Researcher: The target is an endonuclease from Limnoglobus roseus, with this sequence: MQIELQSGFKATVDEEDWETLGLAKYTWQAKKHNSGRYYVVANYRPPGARQQIGVKMHRLILNASPGSEVDHIDGNGLNNSRHNLRLATQAMNQQNTSARGGSSQYKGVSWSAAKGKWVVAFRCNGKAHFVGYFADEIVAAKAYNAAILPLAGEFARLNPV

The starting minibinder is: METLVFQLPGLEAEKLDLEFAKELALWIMMMVYGIKDEKEIEILGHELKEKNGLKYISYFLKYDGKRYKVTSIKDKEGNMDIKLYEVN

Predicted structure:
Amino acid sequence: MQIELQSGFKATVDEEDWETLGLAKYTWQAKKHNSGRYYVVANYRPPGARQQIGVKMHRLILNASPGSEVDHIDGNGLNNSRHNLRLATQAMNQQNTSARGGSSQYKGVSWSAAKGKWVVAFRCNGKAHFVGYFADEIVAAKAYNAAILPLAGEFARLNPV
Amino acid sequence: METLVFQLPGLEAEKLDLEFAKELALWIMMMVYGIKDEKEIEILGHELKEKNGLKYISYFLKYDGKRYKVTSIKDKEGNMDIKLYEVN
Repeated sequence: MQIELQSGFKATVDEEDWETLGLAKYTWQAKKHNSGRYYVVANYRPPGARQQIGVKMHRLILNASPGSEVDHIDGNGLNNSRHNLRLATQAMNQQNTSARGGSSQYKGVSWSAAKGKWVVAFRCNGKAHFVGYFADEIVAAKAYNAAILPLAGEFARLNPV
Repeated sequence: METLVFQLPGLEAEKLDLEFAKELALWIMMMVYGIKDEKEIEILGHELKEKNGLKYISYFLKYDGKRYKVTSIKDKEGNMDIKLYEVN
């Protein structure tokens, strides 16, 4: 179903989620992320609280925990149908656990049992980036550094290689 | 020993301090158990912990002879969750 947001934006949400999560009680708006993409948020003041909280629609729908990321598969943060939402961090961690029972000591580097290689993949600015497969763990760690620099700039945290 | 009985995910807050976490804990208790007067809730204590870029503020509470814990959890991006546990 489509819903109308403040300022004329429109968002997509599953009718079942709209009803079961009581989403109609909120006043939804589009909020611009630093990446330039939008997401759907509402402000709410809990009874007895002096401060407001925000409610992020995509995270409420997926029951997302702090520290995890919710990915919009089509890159459209106004499309909150369940088919378009994914907990990217859990999927990658589960894949890595199945492959080795642990991850690399290097950021963005994990073992793929299916490929018999090290995989370089990471999230930056709410987007998943896949760099490639590498036979050598150190080469993979260097490839992460080369990929993250132009994306993260001043926030890049490099592997010590 | 702790049983998760309610959670509220998908929240966002710029700041999370002890006073705000207390307001949230009382709100959650009152909402979940239908409590009309916050004076029925005894605050036993609190705990603040930071680990792996997450901030945790827990309030330990007593209501109707039972013990509870309400934890507010916030990451560096402002994503927040509130969890209510019954403590046995």

Modeller: Every structure and every effect on binding described here is computed, not measured.

Researcher: What does G10N, in a binder loop, do in the first round?

Modeller: Its predicted effect is strongly negative. G10 makes a backbone-to-backbone hydrogen bond with target K56, whereas the asparagine variant cannot be placed reliably on the target. In this sequence, the loop may have trouble accommodating a side chain there.

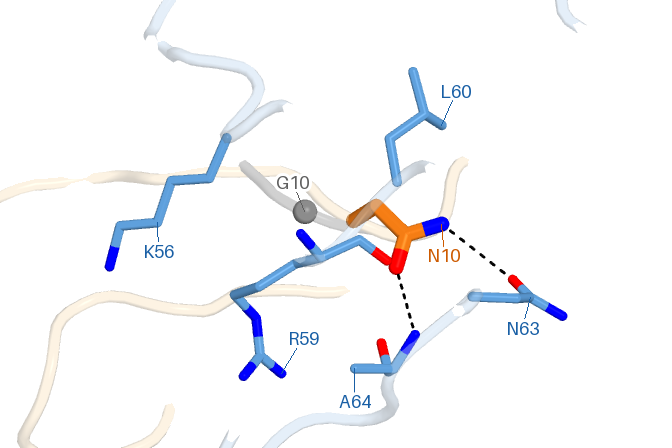
G10N beside target K56, R59, L60 and N63, with the old residue gray, the new one orange and the target's residues blue. Only one of the repeated predictions is pictured each time, with dashes for its possible hydrogen bonds; the discussion ignores those that don't recur across predictions.

Researcher: And L54R, on the binder's third strand?

Modeller: The predicted effect is negative. Leucine rests against target P66, while arginine only grazes P66 and G67. The binder shifts, and its E12 loses a salt bridge to target K56. A proline ring probably suits a nonpolar neighbour better than a long, charged one.

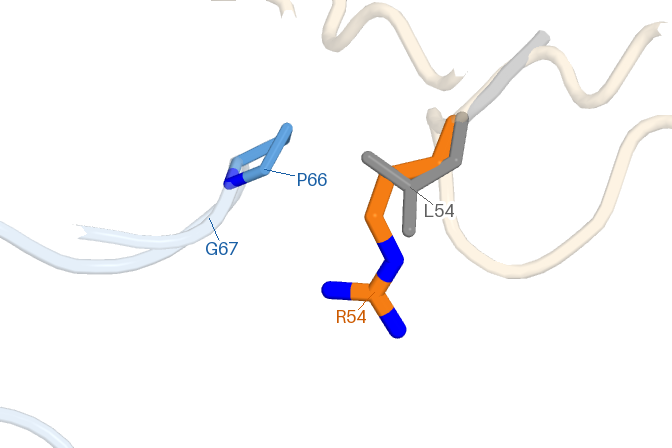
L54R near target P66 and G67.

Researcher: What about M80P, on the fifth strand?

Modeller: That has a large negative predicted effect. Methionine only brushes target I53 and P66, yet with proline no dependable complex emerges. Proline lacks a backbone NH and restricts the chain's angles, so it may disrupt the strand itself.

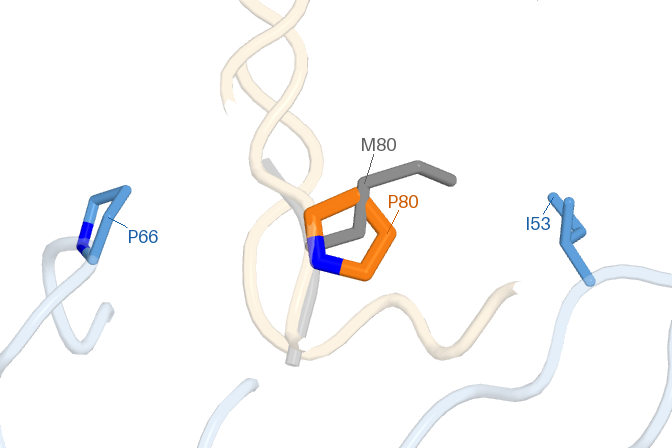
M80P near target I53 and P66.

Researcher: How do E12W in the loop and N79W on the fifth strand fare together?

Modeller: The prediction is negative, so the starting design remains the running best. E12 forms salt bridges with target K31 and K56 and a hydrogen bond with Y39. W12 loses these but keeps the backbone bond to target G54 and the packing against G54 and K56. W79 still lies against target R59, but replaces a hydrogen bond to K56 with packing. The binder moves, bringing its V5 against target V139 and its F6 against G132 and F134. The two bulky rings may force that move, though neither can be blamed alone.

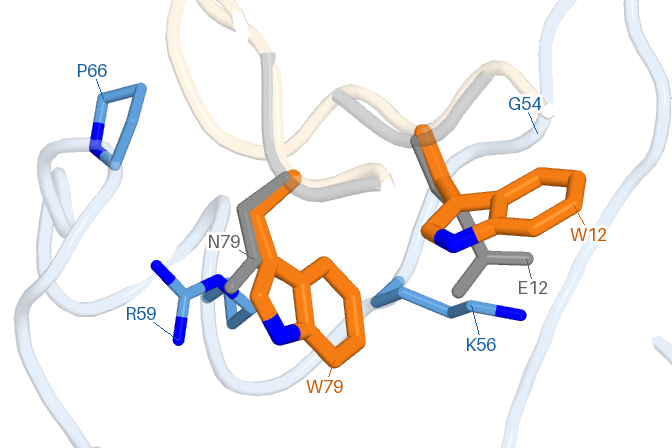
E12W and N79W with target G54, K56 and R59, the old binder overlaid on the new pose.

Researcher: What happens with E12S by itself?

Modeller: Its predicted effect is positive, and it becomes the running best. Serine gives up the same salt bridges and the bond to target Y39, while retaining the backbone bond and packing at G54 in a shifted pose. Those charge pairs appear dispensable, and a small side chain may let the two backbones settle together more easily.

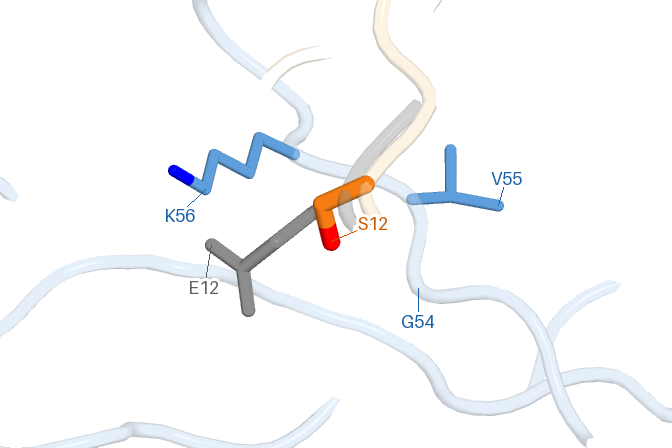
E12S with target G54, V55 and K56, the old binder overlaid on the new pose.

Researcher: With S12 carried forward, what do G10H and L11K do in the same loop?

Modeller: They come out strongly negative in the prediction. Beforehand, G10 bonds to the backbone of target K56 and L11 sits against target I53; afterwards, there is no trustworthy placement. Added bulk at position 10 or a charge beside the isoleucine could be responsible.

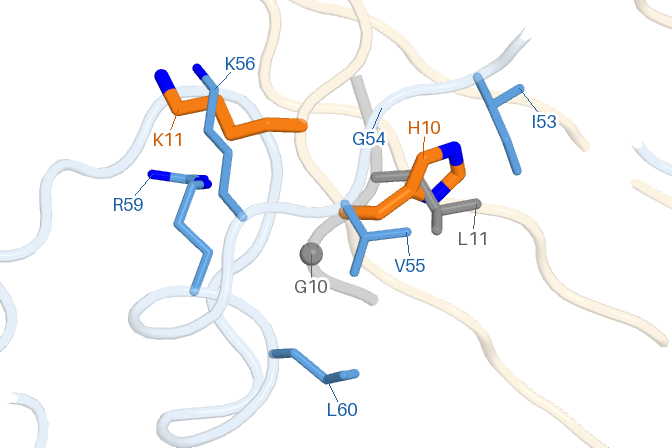
G10H and L11K overlaid on the earlier pose, near target I53, G54, K56 and L60.

Researcher: And L11V in the loop, E23Y on the first helix and K74L on the fourth strand?

Modeller: Together their predicted effect is strongly negative. V11 still meets target I53. E23 touches target A49 and holds R50 through a salt bridge and a hydrogen bond to its backbone, whereas tyrosine just leans on G48 and A49. Position 74 loses a faint contact with target P66. The binder shifts, and its E14 and K15 gain backbone hydrogen bonds to target Q51. Losing the hold on R50 is a plausible cost, but this round doesn't isolate it.

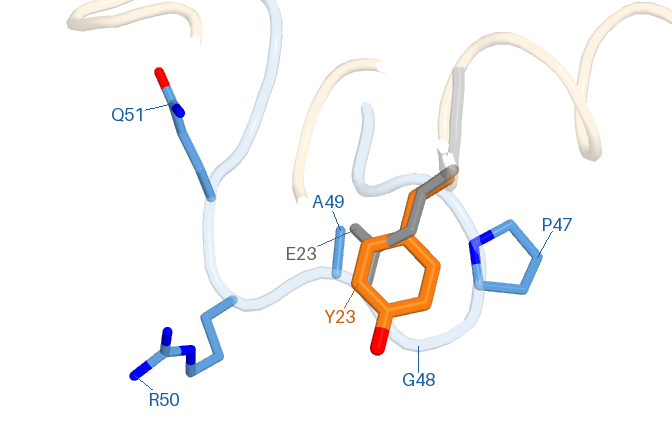
E23Y beside the target loop from P47 to Q51.

Researcher: What comes of the loop mutations P9I and E77Q, with K83M on the fifth strand?

Modeller: A negative predicted effect. Like proline, I9 touches target L60 and N63. Position 77 still skims target K56, and position 83 has no lasting contact either way. The binder repositions, losing the hydrogen bond from its Q7 to target N63 and picking up contacts with target K107 and R123. The mutated residues' own contacts don't explain the decline.

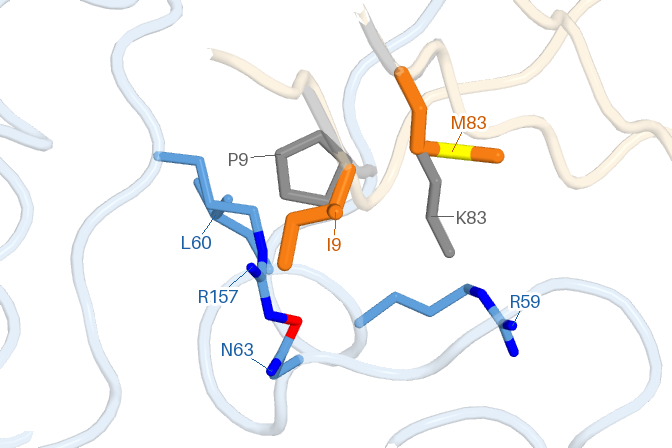
P9I and K83M with target R59, L60, N63 and R157, the old binder overlaid on the new pose.

Researcher: How about Q7E on the first strand, with P9F and G10S in the loop?

Modeller: This set is also negative in the prediction. E7 loses glutamine's hydrogen bond to target N63, and F9 lies against target N63 and R157 instead of L60 and N63. S10 exchanges the bond to target K56 for one to the backbone of R59, and contacts R59 and L60. The pose changes, and the new contacts apparently don't make up for the old.

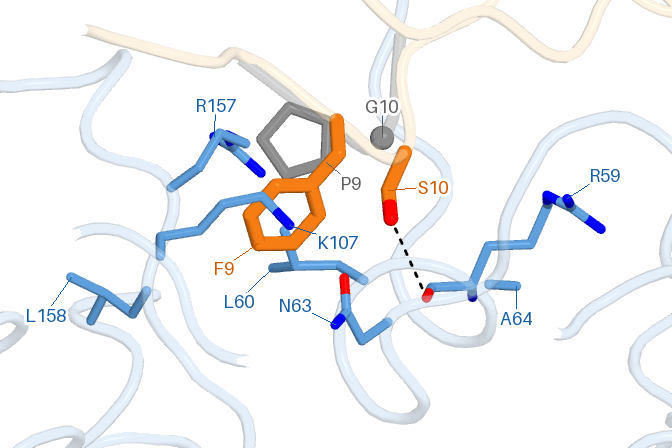
G10S and P9F with target R59, L60, N63 and R157, the old binder overlaid on the new pose.

Researcher: What does L11P do in that loop?

Modeller: The predicted effect is large and negative. Leucine's packing against target I53 disappears, and proline hardly reaches G54. The binder shifts, and its S12 gains a hydrogen bond to the backbone of target G54. The likely costs are lost hydrophobic cover for I53 and a constrained loop.

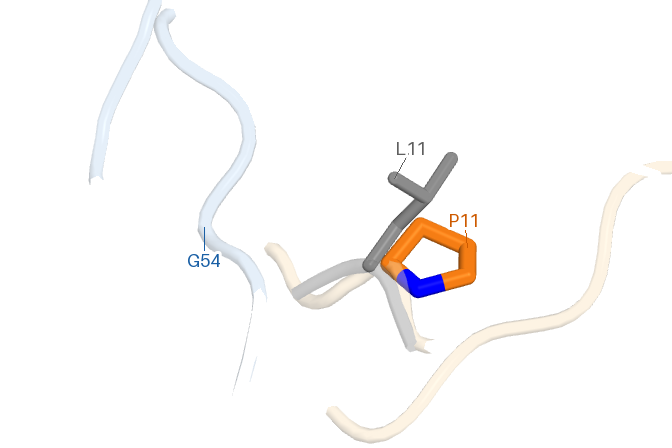
L11P near target G54, the old binder overlaid on the new pose.

Researcher: And G10N combined with M31L on the first helix and S72I on the fourth strand?

Modeller: The predicted effect is positive, and all three join E12S in the running best. In place of glycine's bond to target K56, N10 nestles against L60 and N63 and hydrogen-bonds to the backbone of A64. Positions 31 and 72 make no stable target contact before or after. As the pose adjusts, binder S12 adds a bond to the backbone of target G54, E14 pairs with target K31, and L24 meets target I53. Binder Q7 lets go of target N63, and P9 of L60 and N63.

G10N alone is strongly negative in the starting design, so context matters. S12 may help the loop accept it, or L31 and I72 may adjust the fold, but their contributions can't be separated.

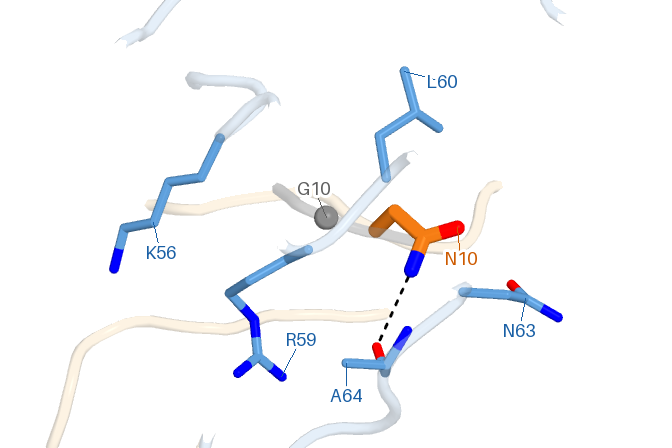
G10N among target K56, R59, L60, N63 and A64.

Researcher: From that design, what does M80R on the fifth strand do?

Modeller: It is strongly negative in the prediction. M80 now sits against target I53, and with arginine the complex can't be modelled with confidence. A charge is probably unwelcome in this hydrophobic cluster.

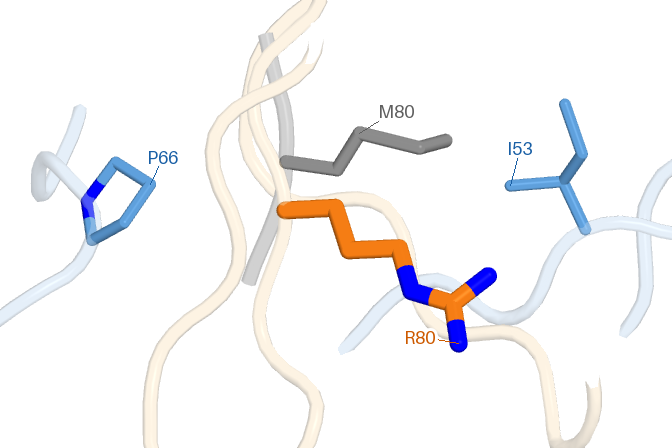
M80R near target I53 and P66.

Researcher: And D75F, on the fourth strand?

Modeller: Again the predicted effect is strongly negative. Aspartate fits against target P66 and G67 and hydrogen-bonds to the G67 backbone, while the variant has no reliable placement. Phenylalanine cannot make that bond and may be too large for the spot.

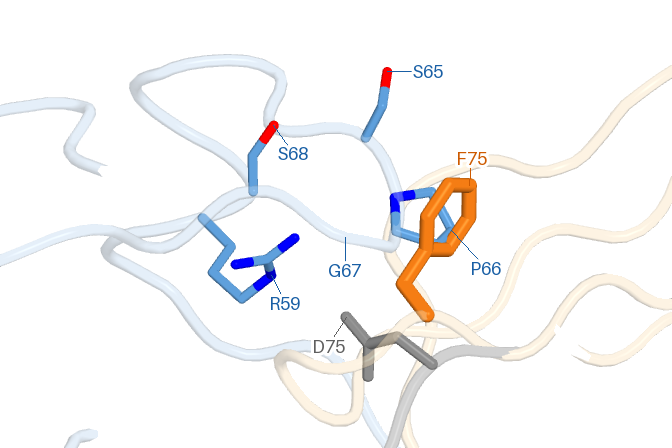
D75F overlaid on the earlier pose, near target S65, P66, G67 and S68.

Researcher: How does N79Y fare, on the fifth strand?

Modeller: It has a large negative predicted effect. Asparagine hydrogen-bonds to both target K56 and R59; tyrosine touches both but bonds only to K56. In the altered pose, binder E14 loses its salt bridge to target K31, and E77 its backbone bond to target K56. New links from N10 to target N63 and from E23 to target R50 don't compensate. As with the earlier tryptophan, the ring may be too bulky.

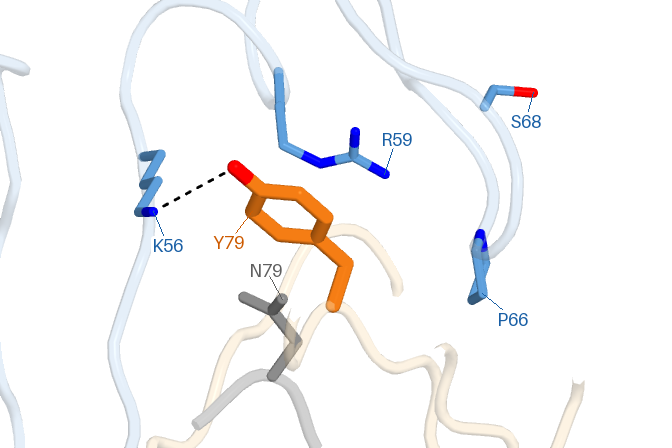
N79Y near target K56, R59, P66 and S68.

Researcher: What about F20V and L24M, both on the first helix?

Modeller: The prediction for the pair is strongly negative. F20 lies against target Q51 and I53, and L24 against I53, but neither replacement keeps a lasting contact. The binder moves: its E23 trades contacts with target A49 and the R50 backbone for a bond to Q51, and its W27 leaves target Y44 and gains A49. Thinner packing around I53 is a likely cause, though each mutation's share is unknown.

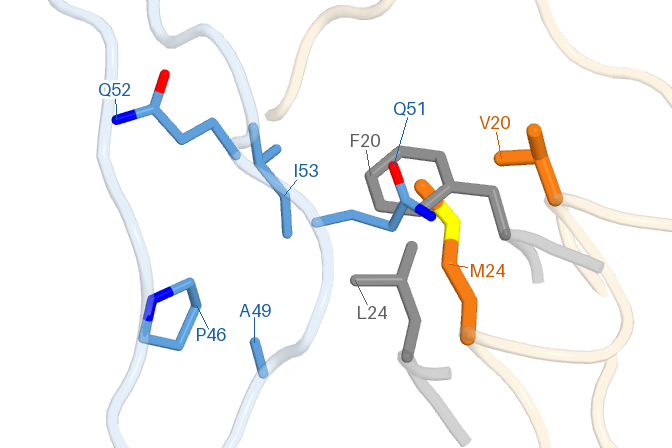
F20V and L24M near target P46, A49, Q51 and I53.

Researcher: What do A13V in the loop and Y33F on the first helix do?

Modeller: Their predicted effect is positive, and both enter the running best. Neither original residue holds a target contact; V13 just brushes target Q52, and F33 still has none. Binder W27 loses contact with target P47, and I73 with target P66. The contacts don't account for this gain.

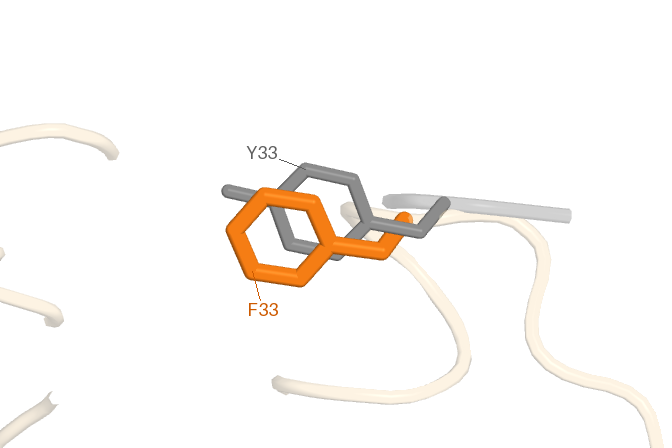
Y33F, with no target residue close enough to be drawn.

Researcher: And L18D, on the first helix?

Modeller: The predicted effect is about neutral, so the running best keeps L18. Neither side chain engages the target. The pose shifts, with binder F20 reaching target Q52 and I73 regaining target P66, while E23 loses its bond to the target's R50 backbone and M80 leaves target I53. These changes may roughly cancel.

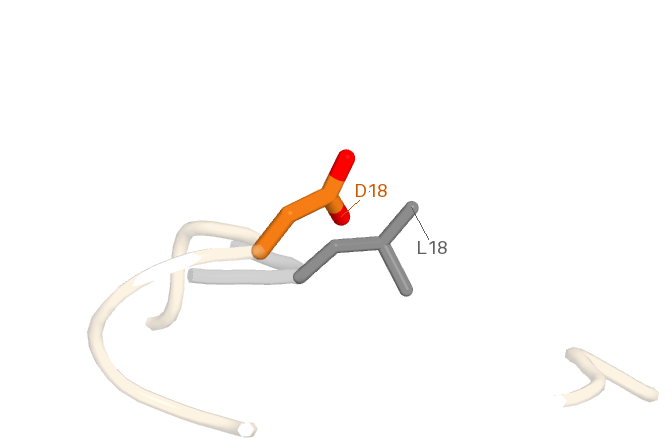
L18D, the old binder overlaid on the new pose, with no target residue close enough to be drawn.

Researcher: Which design is best overall?

Modeller: The one carrying G10N, E12S, A13V, M31L, Y33F and S72I. Its interface is confidently modelled, and its predicted binding is far better than the starting design's. Its sequence is: METLVFQLPNLSVEKLDLEFAKELALWIMMLVFGIKDEKEIEILGHELKEKNGLKYISYFLKYDGKRYKVTIIKDKEGNMDIKLYEVN

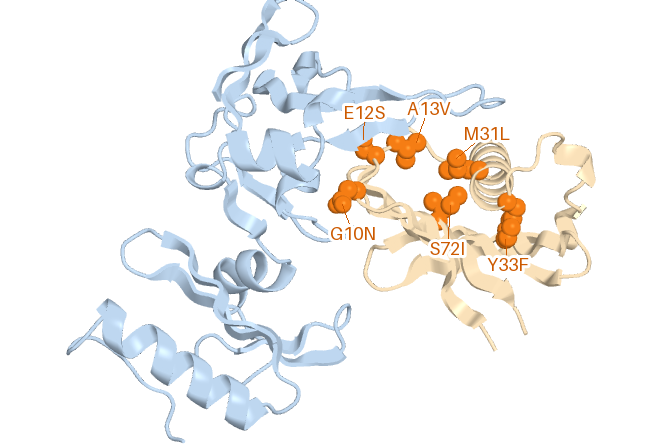
The whole final complex, with the target pale blue, the binder pale orange and the side chains that differ from the start as orange spheres.

Researcher: What does this target want from a binder?

Modeller: The predictions favor hydrophobic cover for target I53, supplied by binder L11, F20, L24, W27 and M80, and a nonpolar L54 against target P66. They favor a small serine at binder position 12, paired with the backbone of target G54. Around these, the best design uses polar side chains: E23 for target R50, E14 for target K31, D75 for the target's G67 backbone, and N79 for target K56 and R59. Binder N10 fits by target L60, N63 and A64, but is favored only alongside other mutations.

They disfavor proline at binder positions 11 and 80, arginine at 54 and 80, aromatic rings at 75 and 79, and combinations that strip packing from target I53. Extra contacts or salt bridges alone are no assurance of better predicted binding.